A nanobody against an AsnC/Lrp ligand-binding domain protein, mutation by mutation

The target is a transcription regulator AsnC/Lrp ligand binding domain-containing protein from unclassified Thermoplasmata.

Target sequence: MVFAYVLISTKNSYEHEVAGKLSRLDEVVDVEPLLVEETALADPFFEDYALIVKIKADNSKILKKIVDDKIHTIYGVEKTKVASRPKF

Starting nanobody, numbered sequentially along the chain: QVQLVESGGRLVQTGGSLRLSCAASGDTFSISLMGWFRQAPGKEREFVAAIRLSDGRLYYADSVAGRFTISRDNAKNTVALQMNSLKPEDTAIYYCAADVTTYRGISEEYWGQGTQVTVSS

Here is the predicted structure of the unmutated complex.
């Protein structure tokens, strides 16, 4: 079993709907807004992302399929990024 | 993928200057953002500077604004960080980073192995 954080950007005004749909997926452990103050970042690598999601999968191959097939396909999701920084 | 290789880190005195370079290789067509982070001993990694490759927009952390300049070499998929007026608190391992984004909106971060910058008093 592996865990990963995924950054999600959404269409304007779709943050709440997308968060609700994400929270209903069995593979999703937690969904939170990505707040500028909490990240303390002027960091453009986090620019345009609205949500951060923790997901679980049996392995990395299944994790990628969850992102590609279940998360990125949610209406209102524009971009996804699997976070690979040491702090996630 | 993409591979990133940093170079140019060394020992310099306070007030000195240094130029770091990061060369990207592999599937570099989809790189959307390149930049620099640093990590001092016992501290968290922090953002330093970045350039958005689509339009050339530049980003700087407040702690380096006015002293550091990020630039790109269009012919080589290379970004450079010119560091002037160096201070002991600039001592860190400097990491190159890149965002690679497909036209489907799926992204991945890539990181170099780091180059050590040491600024002596």
């Amino acid at each position: 079993m592996v865990f990963a954080y995924v950054l999600i950007s959404t269409k304007n005004s779709y943050e709440h709907e997308v968060a609700g749909k994400l929270s209903r997926l069995d593979e999703v452990v937690d969904v939170e807004p990505l707040l500028v103050e909490e990240t303390a970042l002027a960091d453009p690598f986090f620019e345009d992302y609205a949500l951060i999601v923790k997901i679980k999968a049996d392995n990395s191959k299944i994790l990628k399929k969850i992102v590609d097939d279940k998360i990125h396909t949610i209406y209102g999701v524009e971009k996804t990024k699997v976070a690979s920084r040491p702090k996630f | 993928q993409v591979q990133l290789v940093e170079s140019g880190g060394r020992l310099v005195q306070t007030g000195g200057s240094l130029r770091l370079s990061c060369a990207a290789s592999g599937d570099t067509f989809s790189i959307s953002l390149m930049g620099w982070f640093r990590q001092a001993p016992g501290k968290e990694r922090e953002f330093v500077a970045a350039i958005r490759l689509s339009d050339g927009r530049l980003y700087y952390a407040d702690s380096v604004a006015g002293r550091f300049t990020i630039s790109r070499d269009n012919a080589k998929n290379t970004v450079a960080l010119q560091m002037n007026s160096l201070k002991p608190e600039d001592t860190a391992i400097y990491y190159c980073a890149a965002d690679v984004t497909t036209y489907r909106g799926i992204s991945e971060e890539y990181w170099g192995q780091g180059t050590q910058v040491t600024v002596s008093s």

Structures and changes in binding alike come from a structure prediction model; nothing here was measured in the lab.

The first variant carries Tyr59His, Gly105Gln and Ser107Ala. In the starting nanobody, Tyr59 in CDR2 lies against the target's Pro44 and hydrogen-bonds to Glu47. In CDR3, Gly105 and Ser107 both pair backbone to backbone with the target's Thr80, and Ser107 also touches Lys81. The variant ranks about level with the starting nanobody, which remains the parent sequence. His59 keeps Pro44 but loses the hydrogen bond to Glu47, while the binder's Arg52 gains a salt bridge to that same glutamate. Gln105 adds contact with Lys79, and the backbone pairing survives at both CDR3 positions. Gains and losses may simply offset each other.

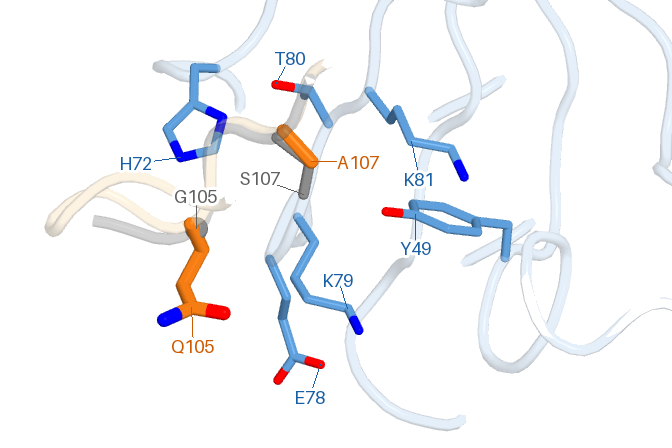
Close-up of Ser107Ala and Gly105Gln with the target's Tyr49, His72, Glu78, Lys79, Thr80 and Lys81; the old side chains are gray, the new ones orange and the target's residues blue. Dashes in these pictures mark polar contacts in a single prediction; the discussion ignores those that don't recur across predictions.

Next comes a single mutation, Ala97Arg, at the start of CDR3. Ala97 is a small residue resting against the target's Phe45. The predicted effect is negative, and the parent sequence is kept. The model does not place Arg97 with confidence, so its new contacts can't be read. A likely reason is that a long, charged side chain suits a small space beside an aromatic ring poorly.

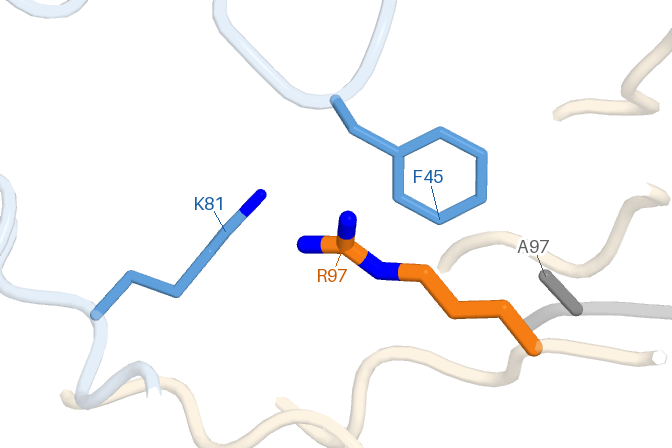
Close-up of Ala97Arg with the target's Phe45 and Lys81.

Another variant combines Leu33Ile, Arg57Lys and Ile106Tyr. Leu33 in CDR1 touches the target's Pro44 and Phe45, Arg57 in CDR2 only grazes Glu47, and Ile106 in CDR3 sits against Asp68 and His72. This variant ranks higher, so all three mutations pass into the parent sequence. Ile33 and Tyr106 keep the contacts of the residues they replace, and Lys57 makes no lasting one. Elsewhere, Ser107 gains a hydrogen bond to the target's Tyr49 and Glu109 now reaches Phe45, though Asp99 touches Lys81 less closely. Tyrosine is plausibly a better neighbor than isoleucine for the polar Asp68 and His72, but the three mutations are not separated.

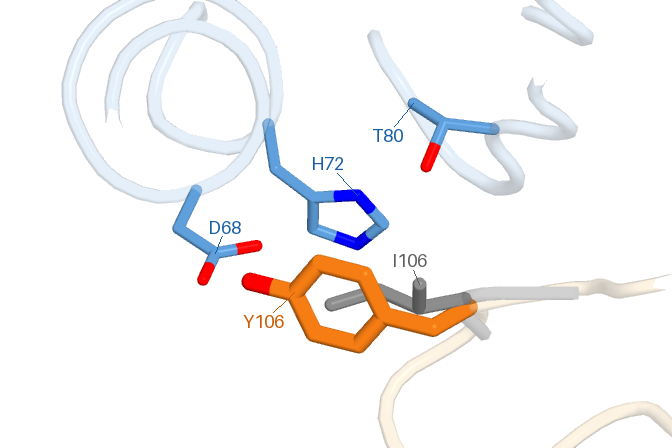
Close-up of Ile106Tyr with the target's Asp68, His72 and Thr80.

Ala50Gly, Tyr106Phe and Ser107Lys are then tried together. Ala50 in CDR2 is at the fringe of Pro44 and Phe45, and Tyr106 lies against Asp68 and His72. Ser107 hydrogen-bonds to Tyr49, pairs with the backbone of Thr80 and touches Lys81. Computed binding goes down by a large margin, and none of the three is carried forward. The model no longer settles on a trustworthy placement for any of them. Lys107 would bring a positive charge up to the target's Lys81, which probably hurts, though the share of each mutation is unknown.

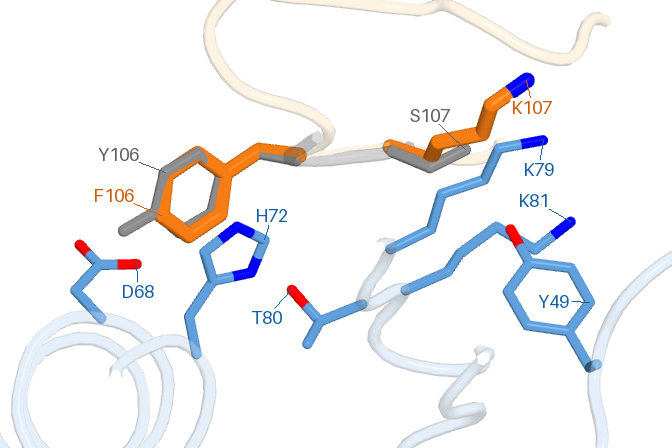
Close-up of Ser107Lys and Tyr106Phe with the target's Tyr49, Asp68, His72, Lys79, Thr80 and Lys81.

Asp55Thr and Asp99Glu form the next pair. Asp55, in CDR2, has no steady contact with the target; Asp99, in CDR3, touches Phe45 and forms a salt bridge with Lys81. The model finds this variant more likely to bind, and both mutations join the parent sequence. Glu99 bridges to Lys79 as well as Lys81 and hydrogen-bonds to Tyr49. Thr55 still touches nothing, while the binder's Arg52 gains a salt bridge to Asp48 and a hydrogen bond to the backbone of Pro44. Glutamate keeps the negative charge on a longer side chain, which may explain its wider reach, but the pair was tested only as a pair.

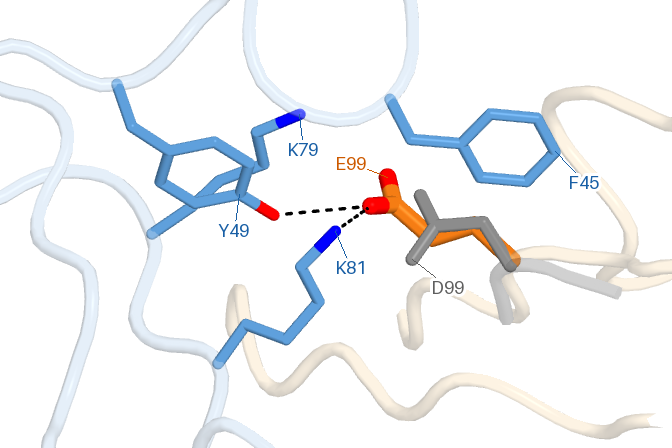
Close-up of Asp99Glu with the target's Phe45, Tyr49, Lys79 and Lys81.

Ser107Tyr is made alone. As before, Ser107 hydrogen-bonds to the target's Tyr49, pairs with the backbone of Thr80 and touches Lys81. The variant ranks lower, and serine stays. Tyr107 keeps the backbone pairing and spreads over Lys79 and Lys81, but the hydrogen bond to Tyr49 is gone. Glu99 also loses its salt bridge to Lys79, Thr101 its contact with that lysine, and Arg52 its hydrogen bond to the backbone of Pro44. The bulk of tyrosine probably disturbs neighbors that matter more than the surface it adds.

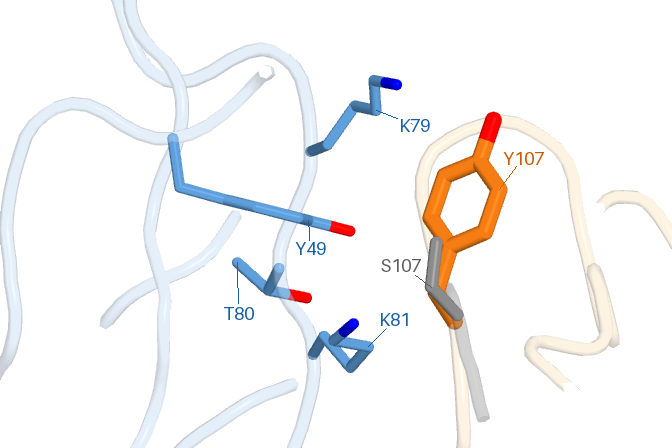
Close-up of Ser107Tyr with the target's Tyr49, Lys79, Thr80 and Lys81.

The following variant changes Ile33Tyr, Arg52Pro and Lys57Phe. Ile33 touches Pro44 and Phe45. Arg52 forms salt bridges with the target's Glu47 and Asp48 and hydrogen-bonds to the backbone of Pro44, while Lys57 lies at the edge of Glu47. Together the mutations are predicted to destabilize the complex strongly, and the parent sequence is unchanged. None of the new side chains is placed reliably. Proline cannot replace the positive charge that arginine offers two acidic residues, a probable part of the loss, though the other two mutations may contribute.

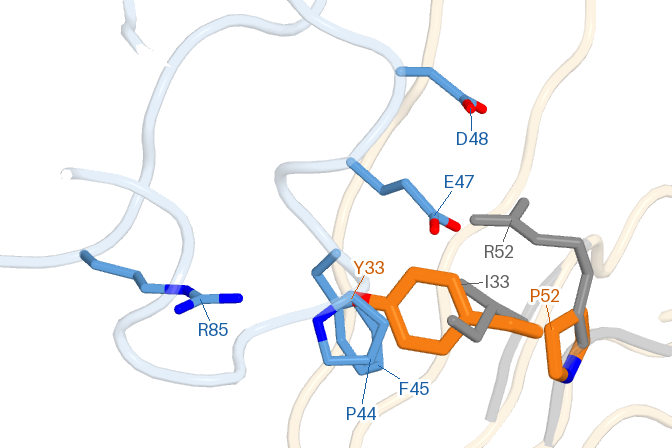
Close-up of Ile33Tyr and Arg52Pro, with the variant laid onto the earlier design's pose, and the target's Pro44, Phe45, Glu47, Asp48 and Arg85.

Thr102Asp is a single mutation in CDR3, at a residue with no steady contact with the target. The predicted effect is positive, and Asp102 enters the parent sequence. The aspartate touches nothing on the target either, so the contacts do not explain the gain. A weak, longer-range attraction to the target's nearby lysines is possible, but no more than that.

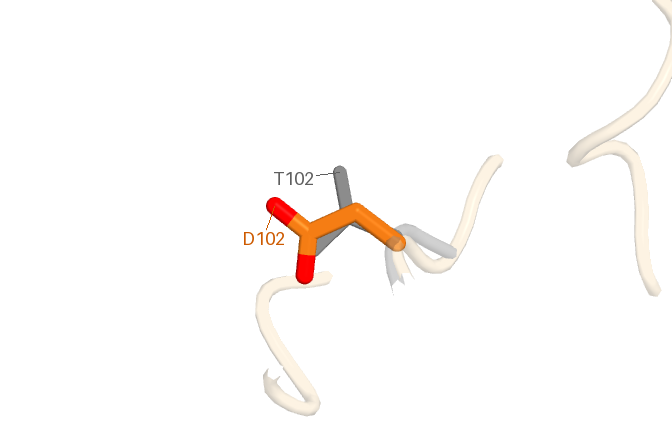
Close-up of Thr102Asp, where no target residue is close enough to be drawn.

Ser32Asn and Tyr106His come together. Ser32, in CDR1, has no steady contact, whereas Tyr106 in the current parent sequence hydrogen-bonds to Asp68 and lies against both Asp68 and His72. By the model, binding is essentially unchanged, and neither mutation is adopted. His106 hydrogen-bonds to Asp68 and His72, and Asn32 brushes Lys79. The binder's Arg45 moves from Arg85 to a hydrogen bond with the backbone of Pro86, while Glu99 comes close to the like-charged Asp48. Histidine, also aromatic and polar, seems able to stand in for tyrosine here.

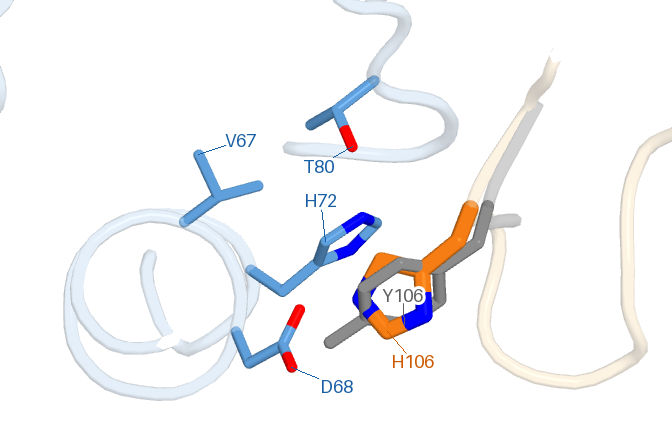
Close-up of Tyr106His with the target's Val67, Asp68, His72 and Thr80.

Position 106 changes again in a variant with Thr101Glu and Tyr106Gln. Thr101 touches the target's Lys79, and Tyr106 has the contacts just described. This one ranks far lower, and the parent sequence stands. Gln106 retains the hydrogen bond to Asp68 and the contact with His72, and Glu101 is only marginally in touch with Lys79. Glu99 loses its contact with Tyr49, and Arg45 moves away from Arg85. Glutamine lacks tyrosine's aromatic ring, which may matter, but the visible losses look too modest to account for so large a drop.

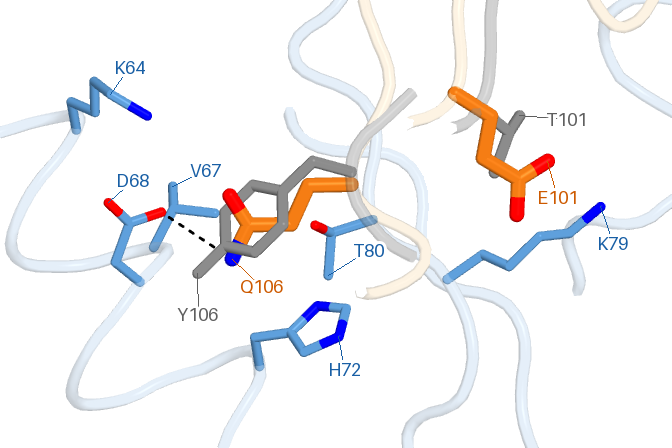
Close-up of Tyr106Gln and Thr101Glu with the target's Lys64, Val67, Asp68, His72, Lys79 and Thr80.

Arg52Thr tests the CDR2 arginine by itself. Arg52 bridges to Glu47 and Asp48 and hydrogen-bonds to the backbone of Pro44. Computed binding goes down sharply, so arginine is retained. Thr52 makes no steady contact, and although Ala50 now touches Pro44, Phe37 loses Asp43 and Arg45 loses Arg85. Threonine is short and uncharged, so the loss of attraction to the two acidic residues is the likely cause.

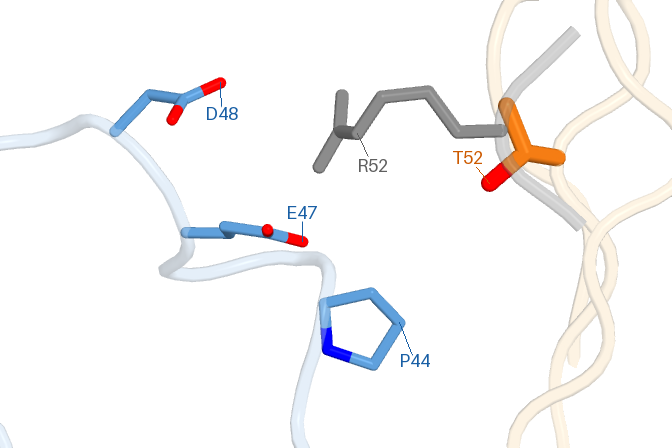
Close-up of Arg52Thr with the target's Pro44, Glu47 and Asp48.

Gly35Pro alters a CDR1 residue that has slight contact with the target's Phe45. The model considers the variant less likely to bind, and glycine is kept. Pro35 does touch Phe45 more fully, and Ala50 gains Pro44. In exchange, Arg52 loses its hydrogen bond to the backbone of Pro44, Arg45 loses contact with Arg85, Trp111 swaps Arg85 for Phe45, and Glu99 ends up near the like-charged Asp48. The larger, more rigid proline probably shifts its surroundings at a net cost.

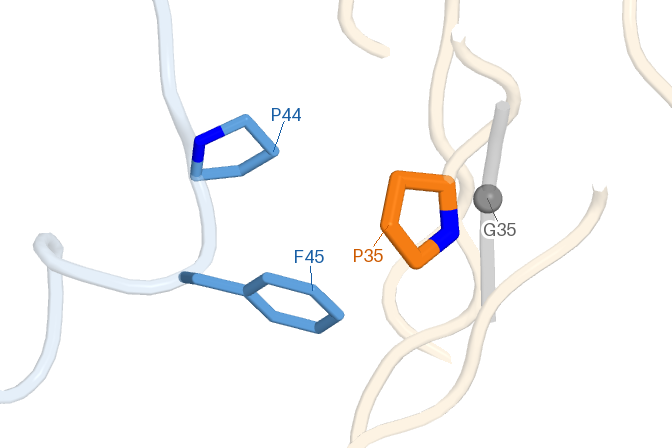
Close-up of Gly35Pro with the target's Pro44 and Phe45.

Ile33Leu, Glu108Trp and Glu109Asp are combined next. Ile33 touches Pro44 and Phe45, Glu108 is at the margin of Lys81, and Glu109 forms salt bridges with the target's Lys81 and Arg85. The predicted effect is strongly negative, and the parent sequence is kept. No new side chain has a dependable position. Leucine was the starting residue at 33, so it seems an unlikely main culprit. Aspartate keeps the charge of Glu109 but is shorter, which may weaken its hold on two basic residues; Trp108 could equally be to blame.

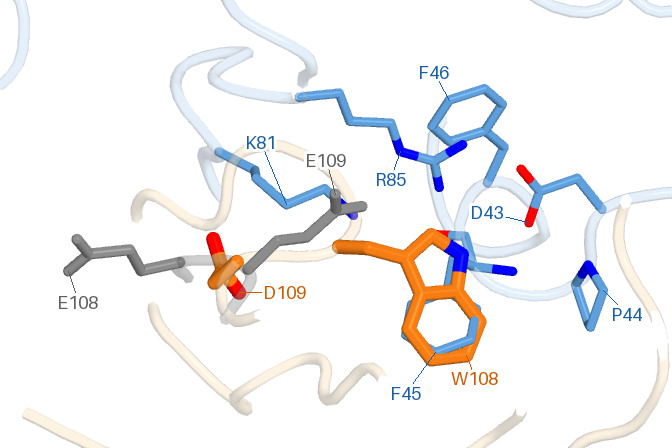
Close-up of Glu109Asp and Glu108Trp, with the variant laid onto the earlier design's pose, and the target's Asp43, Pro44, Phe45, Phe46, Lys81 and Arg85.

Ser30Arg is a CDR1 mutation at a residue that does not steadily touch the target. The variant ranks on a par with the parent sequence, which is left as it is. Arg30 makes no steady contact either, and the one recorded change is that Phe47 no longer touches Ala42. A side chain away from the interface would be expected to matter little.

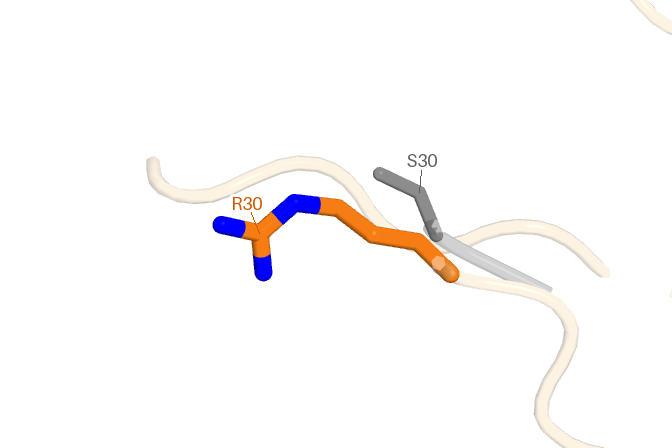
Close-up of Ser30Arg, where no target residue is close enough to be drawn.

Lys57Phe returns, now beside Ser107Glu. Lys57 has marginal contact with Glu47; Ser107 has its hydrogen bond to Tyr49, backbone pairing with Thr80 and contact with Lys81. The pair is predicted to destabilize the complex greatly, and it is dropped. Neither new residue is placed with confidence. Glu107 has the charge to suit Lys81, so charge matching alone evidently does not rescue this variant. Glutamate's size at a position held by a small serine may be a problem, but Phe57 cannot be excluded.

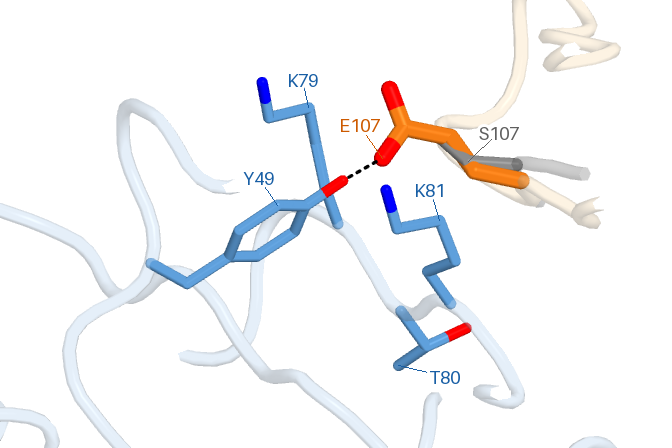
Close-up of Ser107Glu with the target's Tyr49, Lys79, Thr80 and Lys81.

Arg52Tyr, Ala97Val and Gly105Phe follow as a trio. Arg52 holds Glu47, Asp48 and the backbone of Pro44, Ala97 touches Phe45, and Gly105 pairs with the backbone of Thr80. The variant ranks far lower, and the parent sequence is retained. The model gives no reliable position for any of the three replacements. Losing the positive charge at 52 is a probable contributor, while the effects of Val97 and Phe105 remain unresolved.

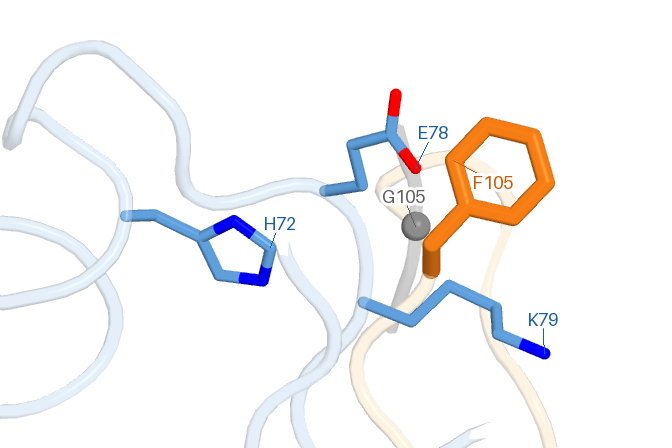
Close-up of Gly105Phe with the target's His72, Glu78 and Lys79.

Glu99Trp is made on its own. Glu99 forms salt bridges with Lys79 and Lys81, hydrogen-bonds to Tyr49 and also touches Phe45. Computed binding falls heavily, and glutamate stays. Trp99 cannot be placed with confidence. Tryptophan could in principle suit Phe45 and Tyr49, but it has no negative charge to offer the two lysines, the most likely reason for the drop.

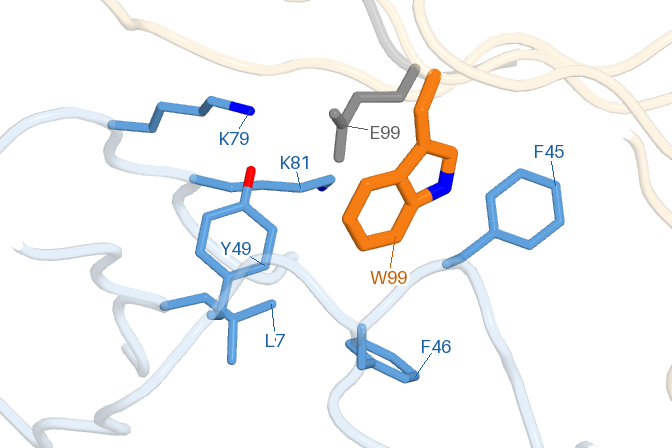
Close-up of Glu99Trp with the target's Leu7, Phe45, Phe46, Tyr49, Lys79 and Lys81.

Phe29Asp replaces a CDR1 residue without steady contact with the target. By the model there is no real difference, and the mutation is not taken up. Asp29 is also out of contact. Arg45 moves away from Arg85, and Glu99 comes close to Asp48, but these shifts leave the ranking about where it was.

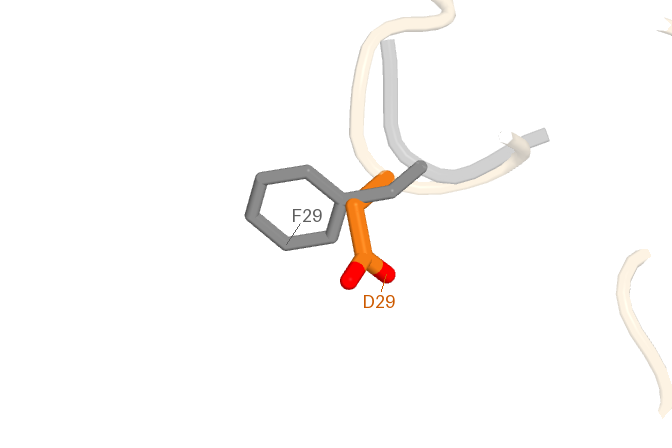
Close-up of Phe29Asp, where no target residue is close enough to be drawn.

The best design overall is therefore the parent sequence carrying Leu33Ile, Asp55Thr, Arg57Lys, Asp99Glu, Thr102Asp and Ile106Tyr. It ranks far higher than the starting nanobody, and its interface is predicted with confidence.

Final nanobody: QVQLVESGGRLVQTGGSLRLSCAASGDTFSISIMGWFRQAPGKEREFVAAIRLSTGKLYYADSVAGRFTISRDNAKNTVALQMNSLKPEDTAIYYCAAEVTDYRGYSEEYWGQGTQVTVSS

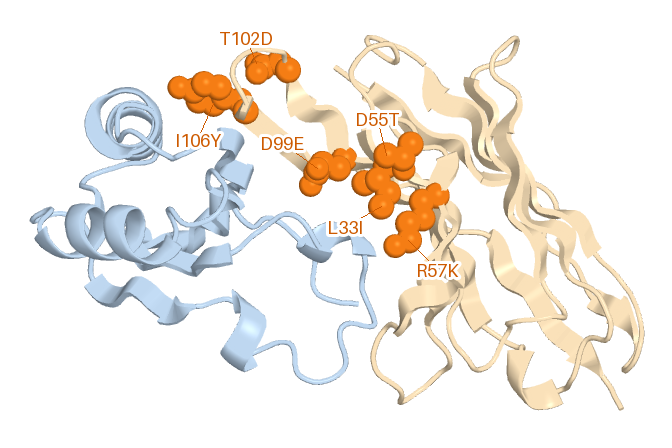
The whole final complex, with the target in pale blue, the binder in pale orange and the side chains that differ from the start shown as orange spheres.

What this target wants, as far as the predictions go, is a binder that matches its charges around a greasy center. The clearest needs are at 52 and 99, where single mutations were very costly. Position 52 favors arginine, facing the target's Glu47 and Asp48; threonine fails alone, and proline and tyrosine appear only in variants that fail. Position 99 favors an acid facing Lys79 and Lys81, with glutamate reaching further than aspartate, and tryptophan does badly. Glu109, facing Lys81 and Arg85, looks worth keeping, though its one replacement came with other mutations.

Around Pro44 and Phe45, the predictions favor a compact aliphatic residue at 33, a small one at 97 and glycine at 35. Arginine at 97 and proline at 35 each cost binding on their own by the model. Position 106, by Asp68 and His72, seems to prefer a side chain both aromatic and polar: tyrosine came in with a gain and histidine held level, while phenylalanine and glutamine appeared in variants that fell far, always with other mutations. At 107 a small residue is the safer choice beside Tyr49, Thr80 and Lys81. Alanine was tolerated in company and tyrosine ranked lower alone, while lysine and glutamate occurred only in poor combinations.

Aspartate at 102 is favored without a clear reason, and positions 29 and 30 tolerate change with little predicted benefit. The main things to avoid are removing the charges at 52 and 99, and forcing bulk into the small positions at 35, 97 and 107.